Designing a minibinder against an IS110-like transposase domain

The target was the transposase IS110-like N-terminal domain-containing protein from Alphaproteobacteria.

Target sequence: MDNSLPQTVGIDISKATLDVFAHPAGDERQFANTVKGHKELVVWLGQWQIDRIAYEATGAYHRRLEQALADLPCVKLNPARARRFAQAAGTLAKTDKIDATILARMAATLQPPVRPAITPRQAKLAELISARDSLVRDKIAVQNQAKNLTIPLLKRQHKHRLDQIDRHIAQVDAEIAVSIAADPALTRRHQIISVPDSEVPQA

Starting binder sequence: SEELEERAEQLLEMVGALMEQGMPPDELVDNIMELFSYNSPEEFLEVVEEAMKKIKPEEKPAMYAILLKLRRRVREKIEEEEAAQ

Structure prediction before any mutation:
């Protein structure tokens, strides 16, 4: 019956789970935030025509989900604006927590523009860049720890860790270069330049 | 359309909820204008006008007054954008 109505979907993303609500159908379901759970989510969404899928911009837990939803019309909502909408929608004004129902209502009511679908290649590049940033942070932390060491064994262990991190950064940088070379649009627009520090120049 | 009517009903719920919280009218209007800034002023004007059709001024005069403030603010924004290009 309700399969003929277009749906606006809200997803509350956490480390372990995805809480999902479809509006106006009113259906909700929880999935694991894993590759398997993402496949199950895509199958479950397939029962409807999807107008928008809304979730908050969180830095930690949505990358793999975005890849799984690459062919669907997703919008990443600003957390501050989502909180203001929740206040206006009669949800607890003091809560920082935004649930899937609120995100679905927000997207249906405010109709934010969907982002263009990301390609698997674009998603791969984004993950590589994020991993590189994480490795750089790890390097800085290990360097800082090493400054305070006096015992030769511990100094050697930290040096080996720094060498490993440097090798991993080099491997990630090589993979980034391969990804850019394989995509003519990325080659013209932006080049990743390998740098000794933590900065990546923008073209 | 059914989508326009639904959006108008959501707008009325939002205005009502903010009124119940005691939000001053000018702050309420600013909040709603910010929330709907995703849409062009012309698209939002349609939502506001549809919402005004759903209520009677004599039955809900405070809510209607807020909708009038919204309509005026959106019309002013349309005029500003037309004058800019």
């Amino acid at each position: 019956m309700d399969n003929s109505l277009p749906q606006t979907v809200g997803i509350d993303i956490s480390k372990a789970t995805l809480d999902v609500f479809a509006h106006p159908a009113g259906d909700e379901r929880q999935f694991a935030n894993t590759v398997k759970g993402h496949k199950e989510l895509v199958v479950w969404l397939g029962q409807w025509q999807i107008d928008r899928i809304a979730y908050e911009a969180t830095g930690a837990y949505h990358r793999r989900l975005e890849q799984a939803l690459a062919d669907l019309p997703c919008v990443k909502l600003n957390p501050a604006r989502a909180r203001r909408f929740a206040q206006a929608a009669g949800t607890l004004a003091k809560t920082d927590k935004i649930d899937a129902t609120i995100l679905a209502r927000m997207a249906a009511t405010l109709q934010p523009p969907v982002r263009p679908a990301i390609t698997p290649r674009q998603a791969k590049l984004a993950e590589l860049i994020s991993a590189r940033d994480s490795l750089v942070r790890d390097k800085i932390a290990v360097q800082n720890q090493a400054k305070n060491l006096t015992i030769p064994l511990l100094k050697r262990q930290h040096k080996h860790r720094l060498d490993q991190i440097d090798r991993h950064i080099a491997q990630v940088d090589a993979e980034i270069a391969v990804s850019i070379a394989a995509d003519p649009a990325l080659t013209r627009r932006h080049q990743i330049i390998s740098v000794p520090d933590s900065e990546v120049p923008q073209a | 359309s059914e989508e326009l009517e639904e959006r108008a009903e959501q707008l009325l719920e939002m205005v009502g909820a903010l009124m119940e919280q005691g939000m001053p009218p000018d702050e309420l209007v600013d909040n709603i204008m910010e929330l709907f800034s995703y849409n062009s002023p012309e698209e939002f004007l349609e939502v506001v006008e549809e919402a005004m059709k759903k209520i009677k001024p004599e039955e809900k005069p405070a809510m209607y007054a807020i909708l009038l403030k919204l309509r005026r603010r959106v019309r002013e924004k349309i005029e500003e954008e037309e004058a800019a290009q």

All structures and binding effects described here were predicted by computation, and none was measured in a laboratory.

Variant 1. The binder was changed from E to L at position 34 and from Y to F at position 38. E34, on its second helix, had formed a salt bridge with target R84, while Y38, in the following loop, had rested against target R81, L110, P112 and P113. The pair was predicted to impair binding greatly, and the starting design was kept. The model found no reliable placement for the variant. Leucine cannot pair with a positive charge and phenylalanine lacks tyrosine's hydroxyl, so either loss could have mattered.

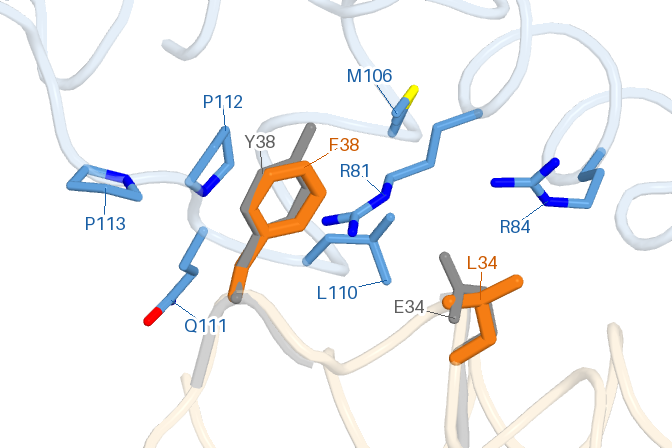
Superimposed view of Y to F at position 38 and E to L at position 34 near target R81, R84, L110, P112 and P113, with old side chains in gray, new ones in orange and target residues in blue. Dashes in these pictures mark polar contacts in a single prediction; the text counts only contacts that most of the models share.

Variant 2. The mutations were E to D at position 3 and Y to L at position 38. E3, early in the binder's first helix, had hydrogen-bonded to target Q111, and Y38 had lain against the target's R81, L110 and neighboring prolines. By the model, this variant was much less likely to bind than the starting design, and it was dropped. Its position on the target was uncertain. Aspartate keeps the charge with less reach, while leucine gives up the flat ring that probably suited the proline surfaces.

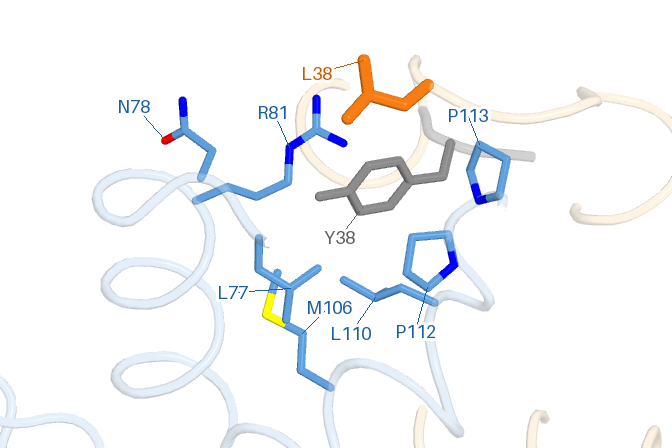
Superimposed view of Y to L at position 38, with target L77, R81, L110, P112 and P113.

Variant 3. Adjacent loop residues were changed, Y to K at position 38 and N to L at position 39. Y38 had covered the patch around target P112, and N39 had hydrogen-bonded to the backbone of target L110. Together the mutations were predicted to impair binding, so the starting design stayed. No dependable complex emerged. Lysine may have been unwelcome beside the positive target R81, and a leucine side chain could not replace the hydrogen bonding of asparagine.

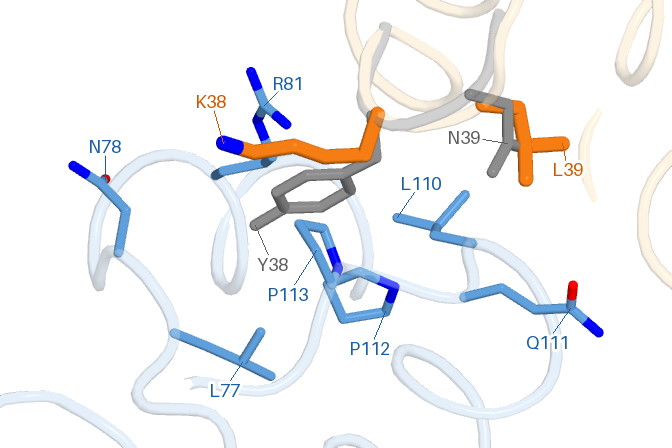
Superimposed view of Y to K at position 38 and N to L at position 39, with target R81, L110, Q111, P112 and P113.

Variant 4. The first helix received E to I at position 5 and E to F at position 6. E5 had made no lasting contact with the target, whereas E6 had hydrogen-bonded to target H23, on a strand. This variant was predicted to improve binding greatly and became the best design so far, with both mutations carried forward. I5 also made no persistent contact, but F6 packed against target H23 and A108. Elsewhere, the backbones of binder E34 and L35 gained hydrogen bonds to target R81. An aromatic ring against a histidine and a small nonpolar residue plausibly buried more surface than glutamate had, although a contribution from I5 could not be excluded.

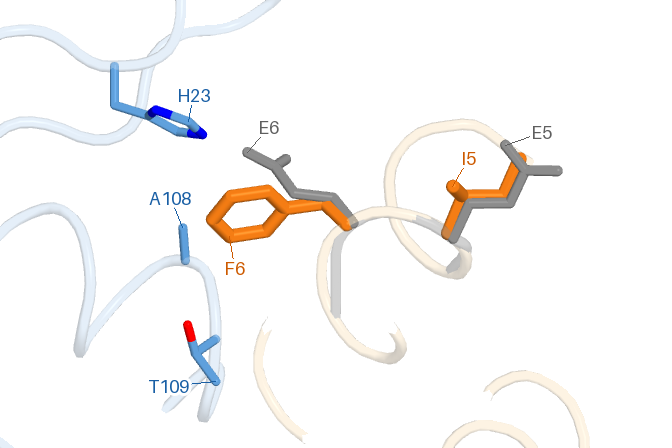
Superimposed view of E to F at position 6 and E to I at position 5, with target H23, A108 and T109.

Variant 5. Next came L to V at position 18 and S to W at position 37. L18, on the first helix, had touched target A88, and the loop residue S37 had hydrogen-bonded to target R81. The model made this variant far less likely to bind than the best design so far, and neither mutation was kept. It could not be placed with confidence. Valine may have fallen short of A88, or the bulky tryptophan may have crowded R81 where a small hydroxyl had fitted.

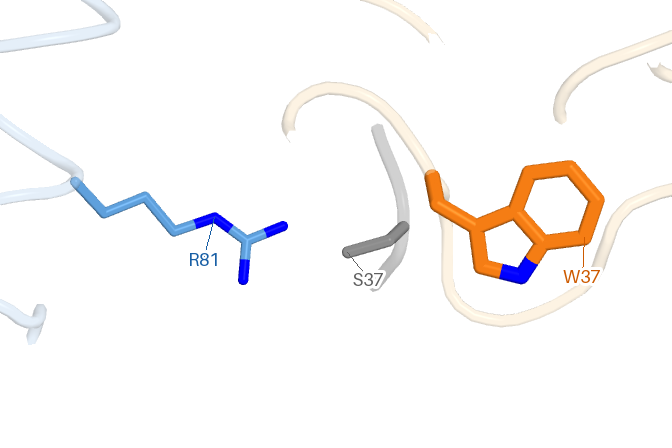
Superimposed view of S to W at position 37, with target R81.

Variant 6. Here Q to R at position 10 was combined with L to V at position 18. Binder Q10 had hydrogen-bonded to target R105 and lain against both R105 and T109, while L18 had contacted target A88. A large impairment of binding was predicted, and the variant was set aside. Again there was no trustworthy binding pose. Arginine at position 10 may have been repelled by R105. The valine shared with variant 5 was also a suspect, being shorter than leucine and less suited to a helix, but it was never tested alone.

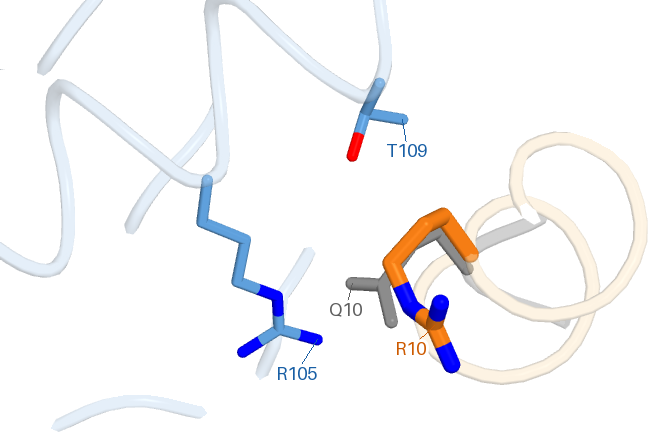
Superimposed view of Q to R at position 10, with target R105 and T109.

Variant 7. This variant carried M to I at position 14 and N to Q at position 39. M14, in the first helix, had packed against target F85, A88 and A89, and N39 had hydrogen-bonded to the backbone of target L110 and Q111. The variant was less likely to bind, by the model, and variant 4 remained the best design so far. I14 touched the same residues as methionine had. Q39 hydrogen-bonded to and lay against Q111 but no longer bonded to L110, and binder Q21 lost its hydrogen bond to the backbone of target Q87. The branched isoleucine or the longer glutamine may have shifted the binder enough to disturb these backbone contacts.

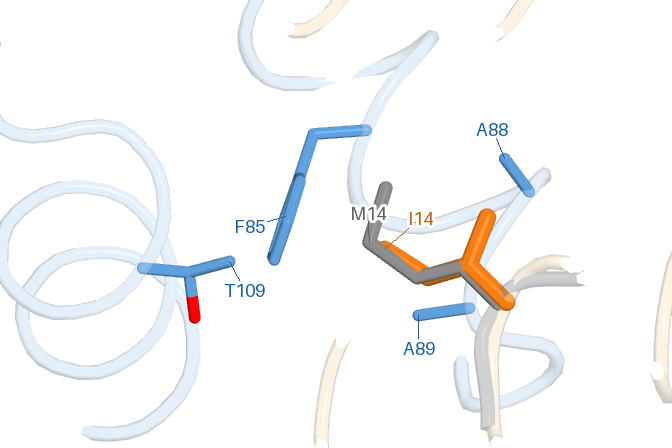
Close-up of M to I at position 14, with target F85, A88, A89 and T109.

Variant 8. The binder was given R to Y at position 7 and E to R at position 34. R7 had packed against target T109 and Q111, hydrogen-bonding to Q111 and to the backbone of T109. The contact of E34 in this design had been a hydrogen bond from its own backbone to target R81. These mutations were predicted to impair binding severely and were discarded. The model did not settle on a convincing complex. Tyrosine probably could not reproduce the bonding of arginine's branched tip, and R34 would have brought positive charge toward target R81 and R84.

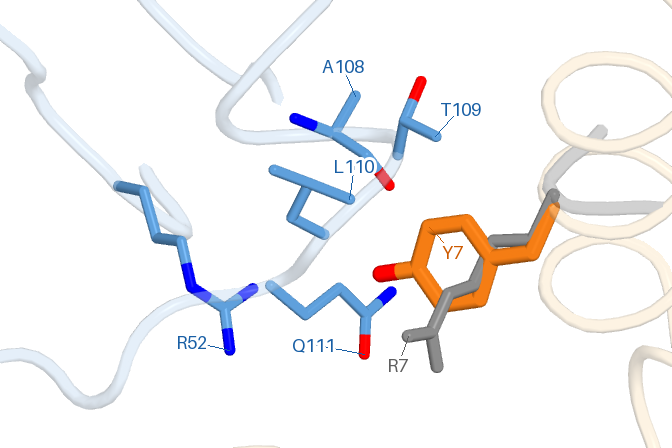
Superimposed view of R to Y at position 7, with target A108, T109, L110 and Q111.

Variant 9. The first helix was changed from E to G at position 3 and from A to S at position 17. E3 had hydrogen-bonded to and lain against target Q111, while A17 had only grazed target A88, A89 and G90. The combination was predicted to improve binding, and it became the best design so far, adding both mutations to I5 and F6. G3 had no sustained target contact, whereas S17 hydrogen-bonded to the backbone of A88 and G90. Carbonyls are often left exposed where a helix ends, as the target's did here, so a small hydroxyl was a plausible partner. The two effects were not separated, but the E3 contact appeared dispensable.

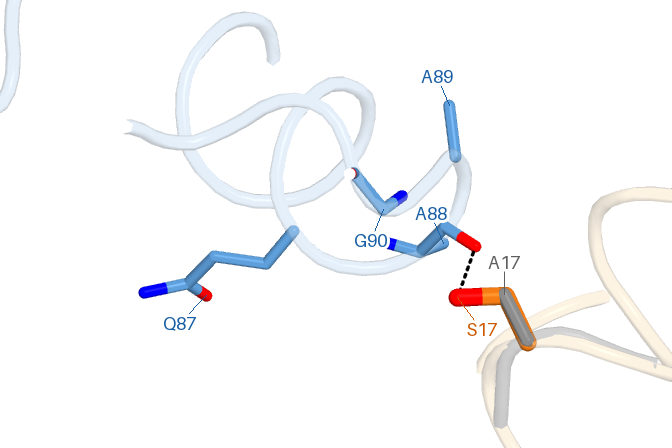
Close-up of A to S at position 17, with target Q87, A88, A89 and G90.

Variant 10. The mutations were E to S at position 34 and Y to R at position 38. The backbone of E34 had bonded to target R81, and Y38 had packed against target R81, L110, P112 and P113. Compared with variant 9, this one was much less likely to bind according to the model, and it was not kept. No reliable pose was obtained. Removing an acid and adding a base near the target's arginines may have been unfavorable, as may the loss of the tyrosine ring.

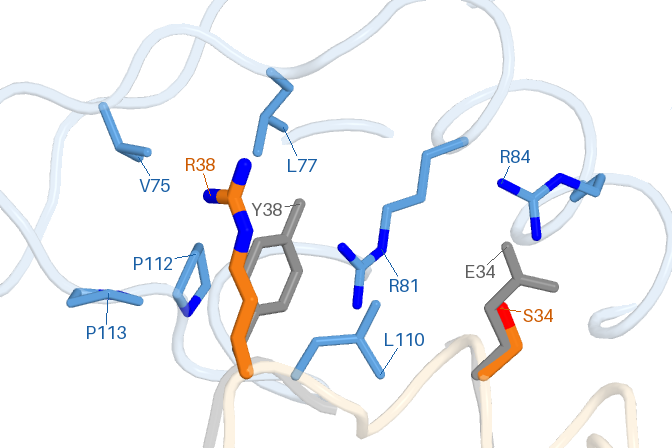
Superimposed view of Y to R at position 38 and E to S at position 34, with target R81, R84, L110, P112 and P113.

Variant 11. This variant paired F to L at position 6 with E to K at position 34. F6 had rested on target H23 and A108, and E34 had bonded through its backbone to target R81. Binding was predicted to be strongly impaired, leaving the best design so far unchanged. The binder's placement was doubtful. Leucine stayed nonpolar but may have covered H23 less well than a ring, while lysine reversed the charge near target R84.

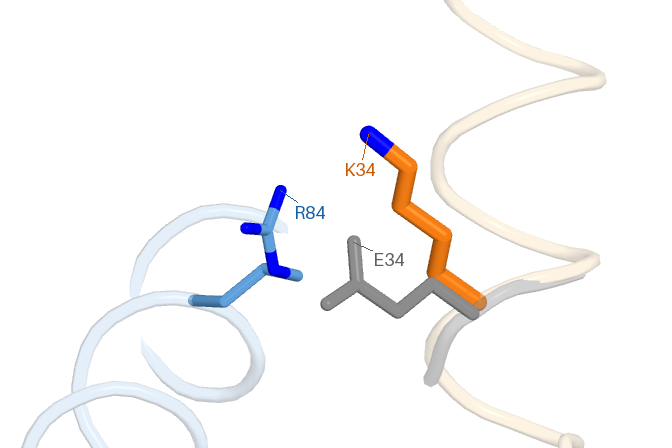
Close-up of E to K at position 34, with target R84.

Variant 12. The changes were L to D at position 35 and Y to V at position 38. L35, on the second helix, had packed against target R84 and F85 and bonded through its backbone to R81, a residue that Y38 had also touched along with L110, P112 and P113. By the model, the variant was far less likely to bind, and it was dropped. It had no well-defined pose. Although arginines lay nearby, aspartate was probably a poor partner for the F85 ring, and valine would have covered much less surface than tyrosine.

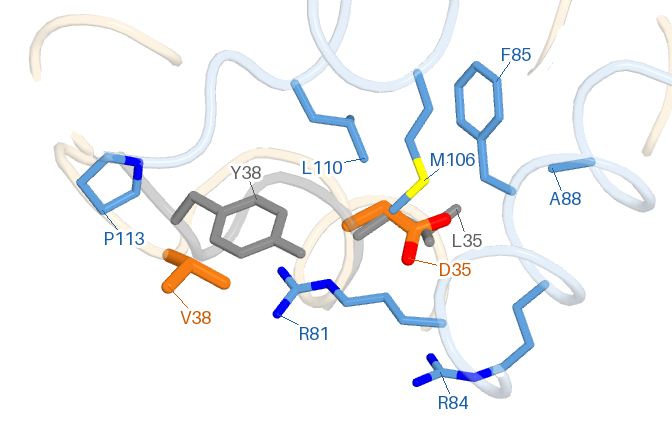
Superimposed view of L to D at position 35 and Y to V at position 38, with target R81, R84, F85, L110 and P113.

Variant 13. Two aromatic residues were replaced, F to Q at position 6 and F to V at position 36. F6 had contacted target H23 and A108, and F36, on the second helix, had packed against target T109 and L110. The prediction was a large impairment of binding, so neither mutation was carried forward. The model gave no secure arrangement of the two chains. Both changes probably reduced nonpolar packing against the same target helix, and their shares could not be told apart.

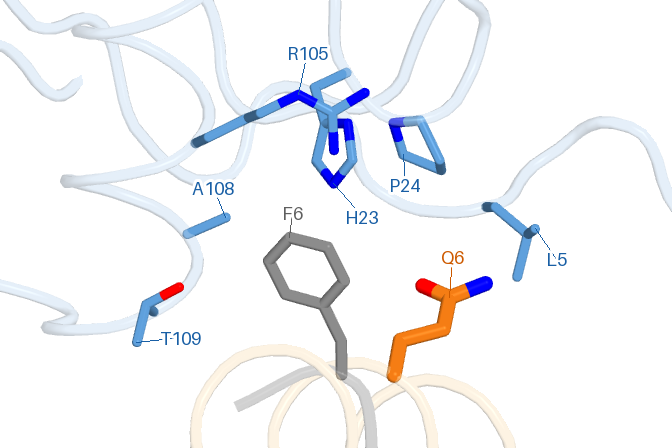
Close-up of F to Q at position 6, with target H23, R105, A108 and T109.

Variant 14. The binder was changed from R to S at position 7 and from E to A at position 34. R7 had lain against and hydrogen-bonded to target T109 and Q111, and the E34 backbone had bonded to target R81. This variant was much less likely to bind in the model, and variant 9 stood. No credible pose was found. Serine was probably too short to reach arginine's partners. Alanine could in principle have kept the backbone bond, but it removed a negative charge near the target's arginines.

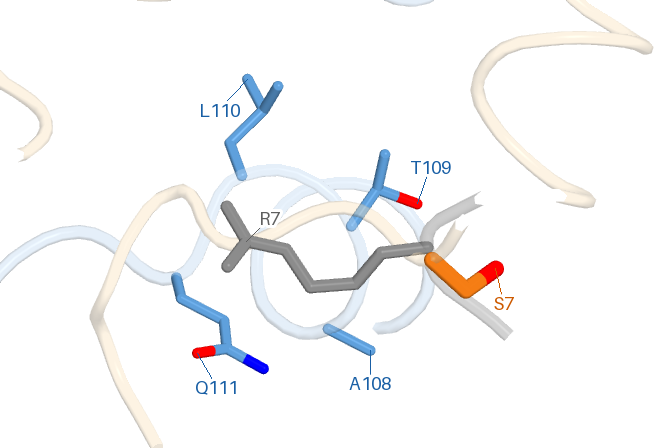
Superimposed view of R to S at position 7, with target A108, T109, L110 and Q111.

Variant 15. The mutations were R to M at position 7 and E to Q at position 43. R7 had both packed against and hydrogen-bonded to target T109 and Q111, whereas E43, on the third helix, had only brushed Q111. The pair was predicted to impair binding greatly and was not kept. M7 still lay against T109 and Q111 but formed no hydrogen bonds with them. Q43 had no stable contact, and binder Q10 stopped packing against target R105. Since E43 had been peripheral, the likelier cause was the loss of arginine's polar tip, which would also fit variants 8 and 14.

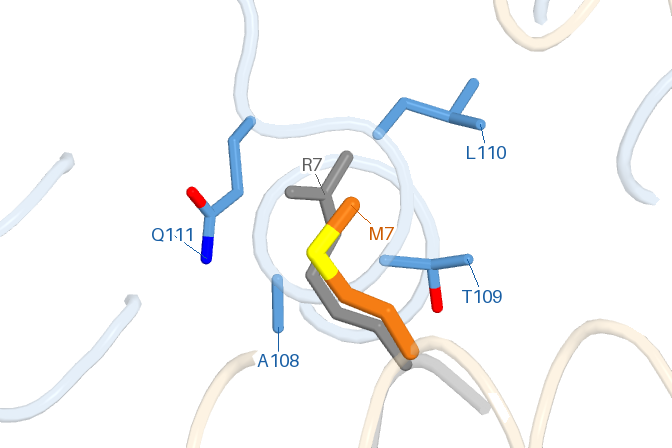
Close-up of R to M at position 7, with target A108, T109, L110 and Q111.

Variant 9 was the best design overall, differing from the start by G3, I5, F6 and S17. Its interface was modelled with confidence, and it was predicted to be far more likely to bind than the starting design.

Final binder sequence: SEGLIFRAEQLLEMVGSLMEQGMPPDELVDNIMELFSYNSPEEFLEVVEEAMKKIKPEEKPAMYAILLKLRRRVREKIEEEEAAQ

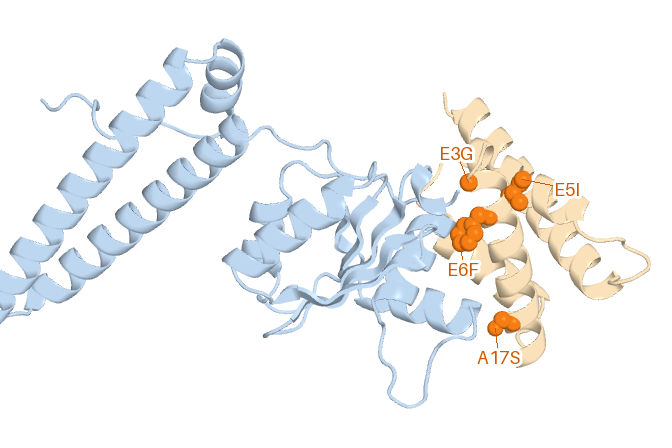
The whole final complex, with the target in pale blue, the binder in pale orange and the side chains that differ from the start as orange spheres.

On the binder's first helix, the predictions favored an aromatic ring at position 6 against target H23 and A108, arginine at 7 to bond with T109 and Q111, and a small hydroxyl at 17 for the backbone of A88 and G90. The best design also kept Q10 and E13 as polar and acidic partners for target R105, nonpolar M14 and L18 over the F85 and A88 patch, and Q21 bonded to the Q87 backbone.

On the second helix and its loop, the predictions favored keeping the acidic E34 near target R81 and R84, the large nonpolar L35 and F36 against F85, T109 and L110, and Y38 against R81, L110 and the prolines. The small polar S37 and N39 supplied hydrogen bonds to R81 and the Q111 backbone.

The predictions argued against adding positive charge near the target's arginines, shrinking the nonpolar contact residues, and giving up hydrogen bonds to the target's backbone. Every variant carried two mutations, so these preferences remained inferences from pairs, with the most repeated support for retaining R7, E34 and Y38.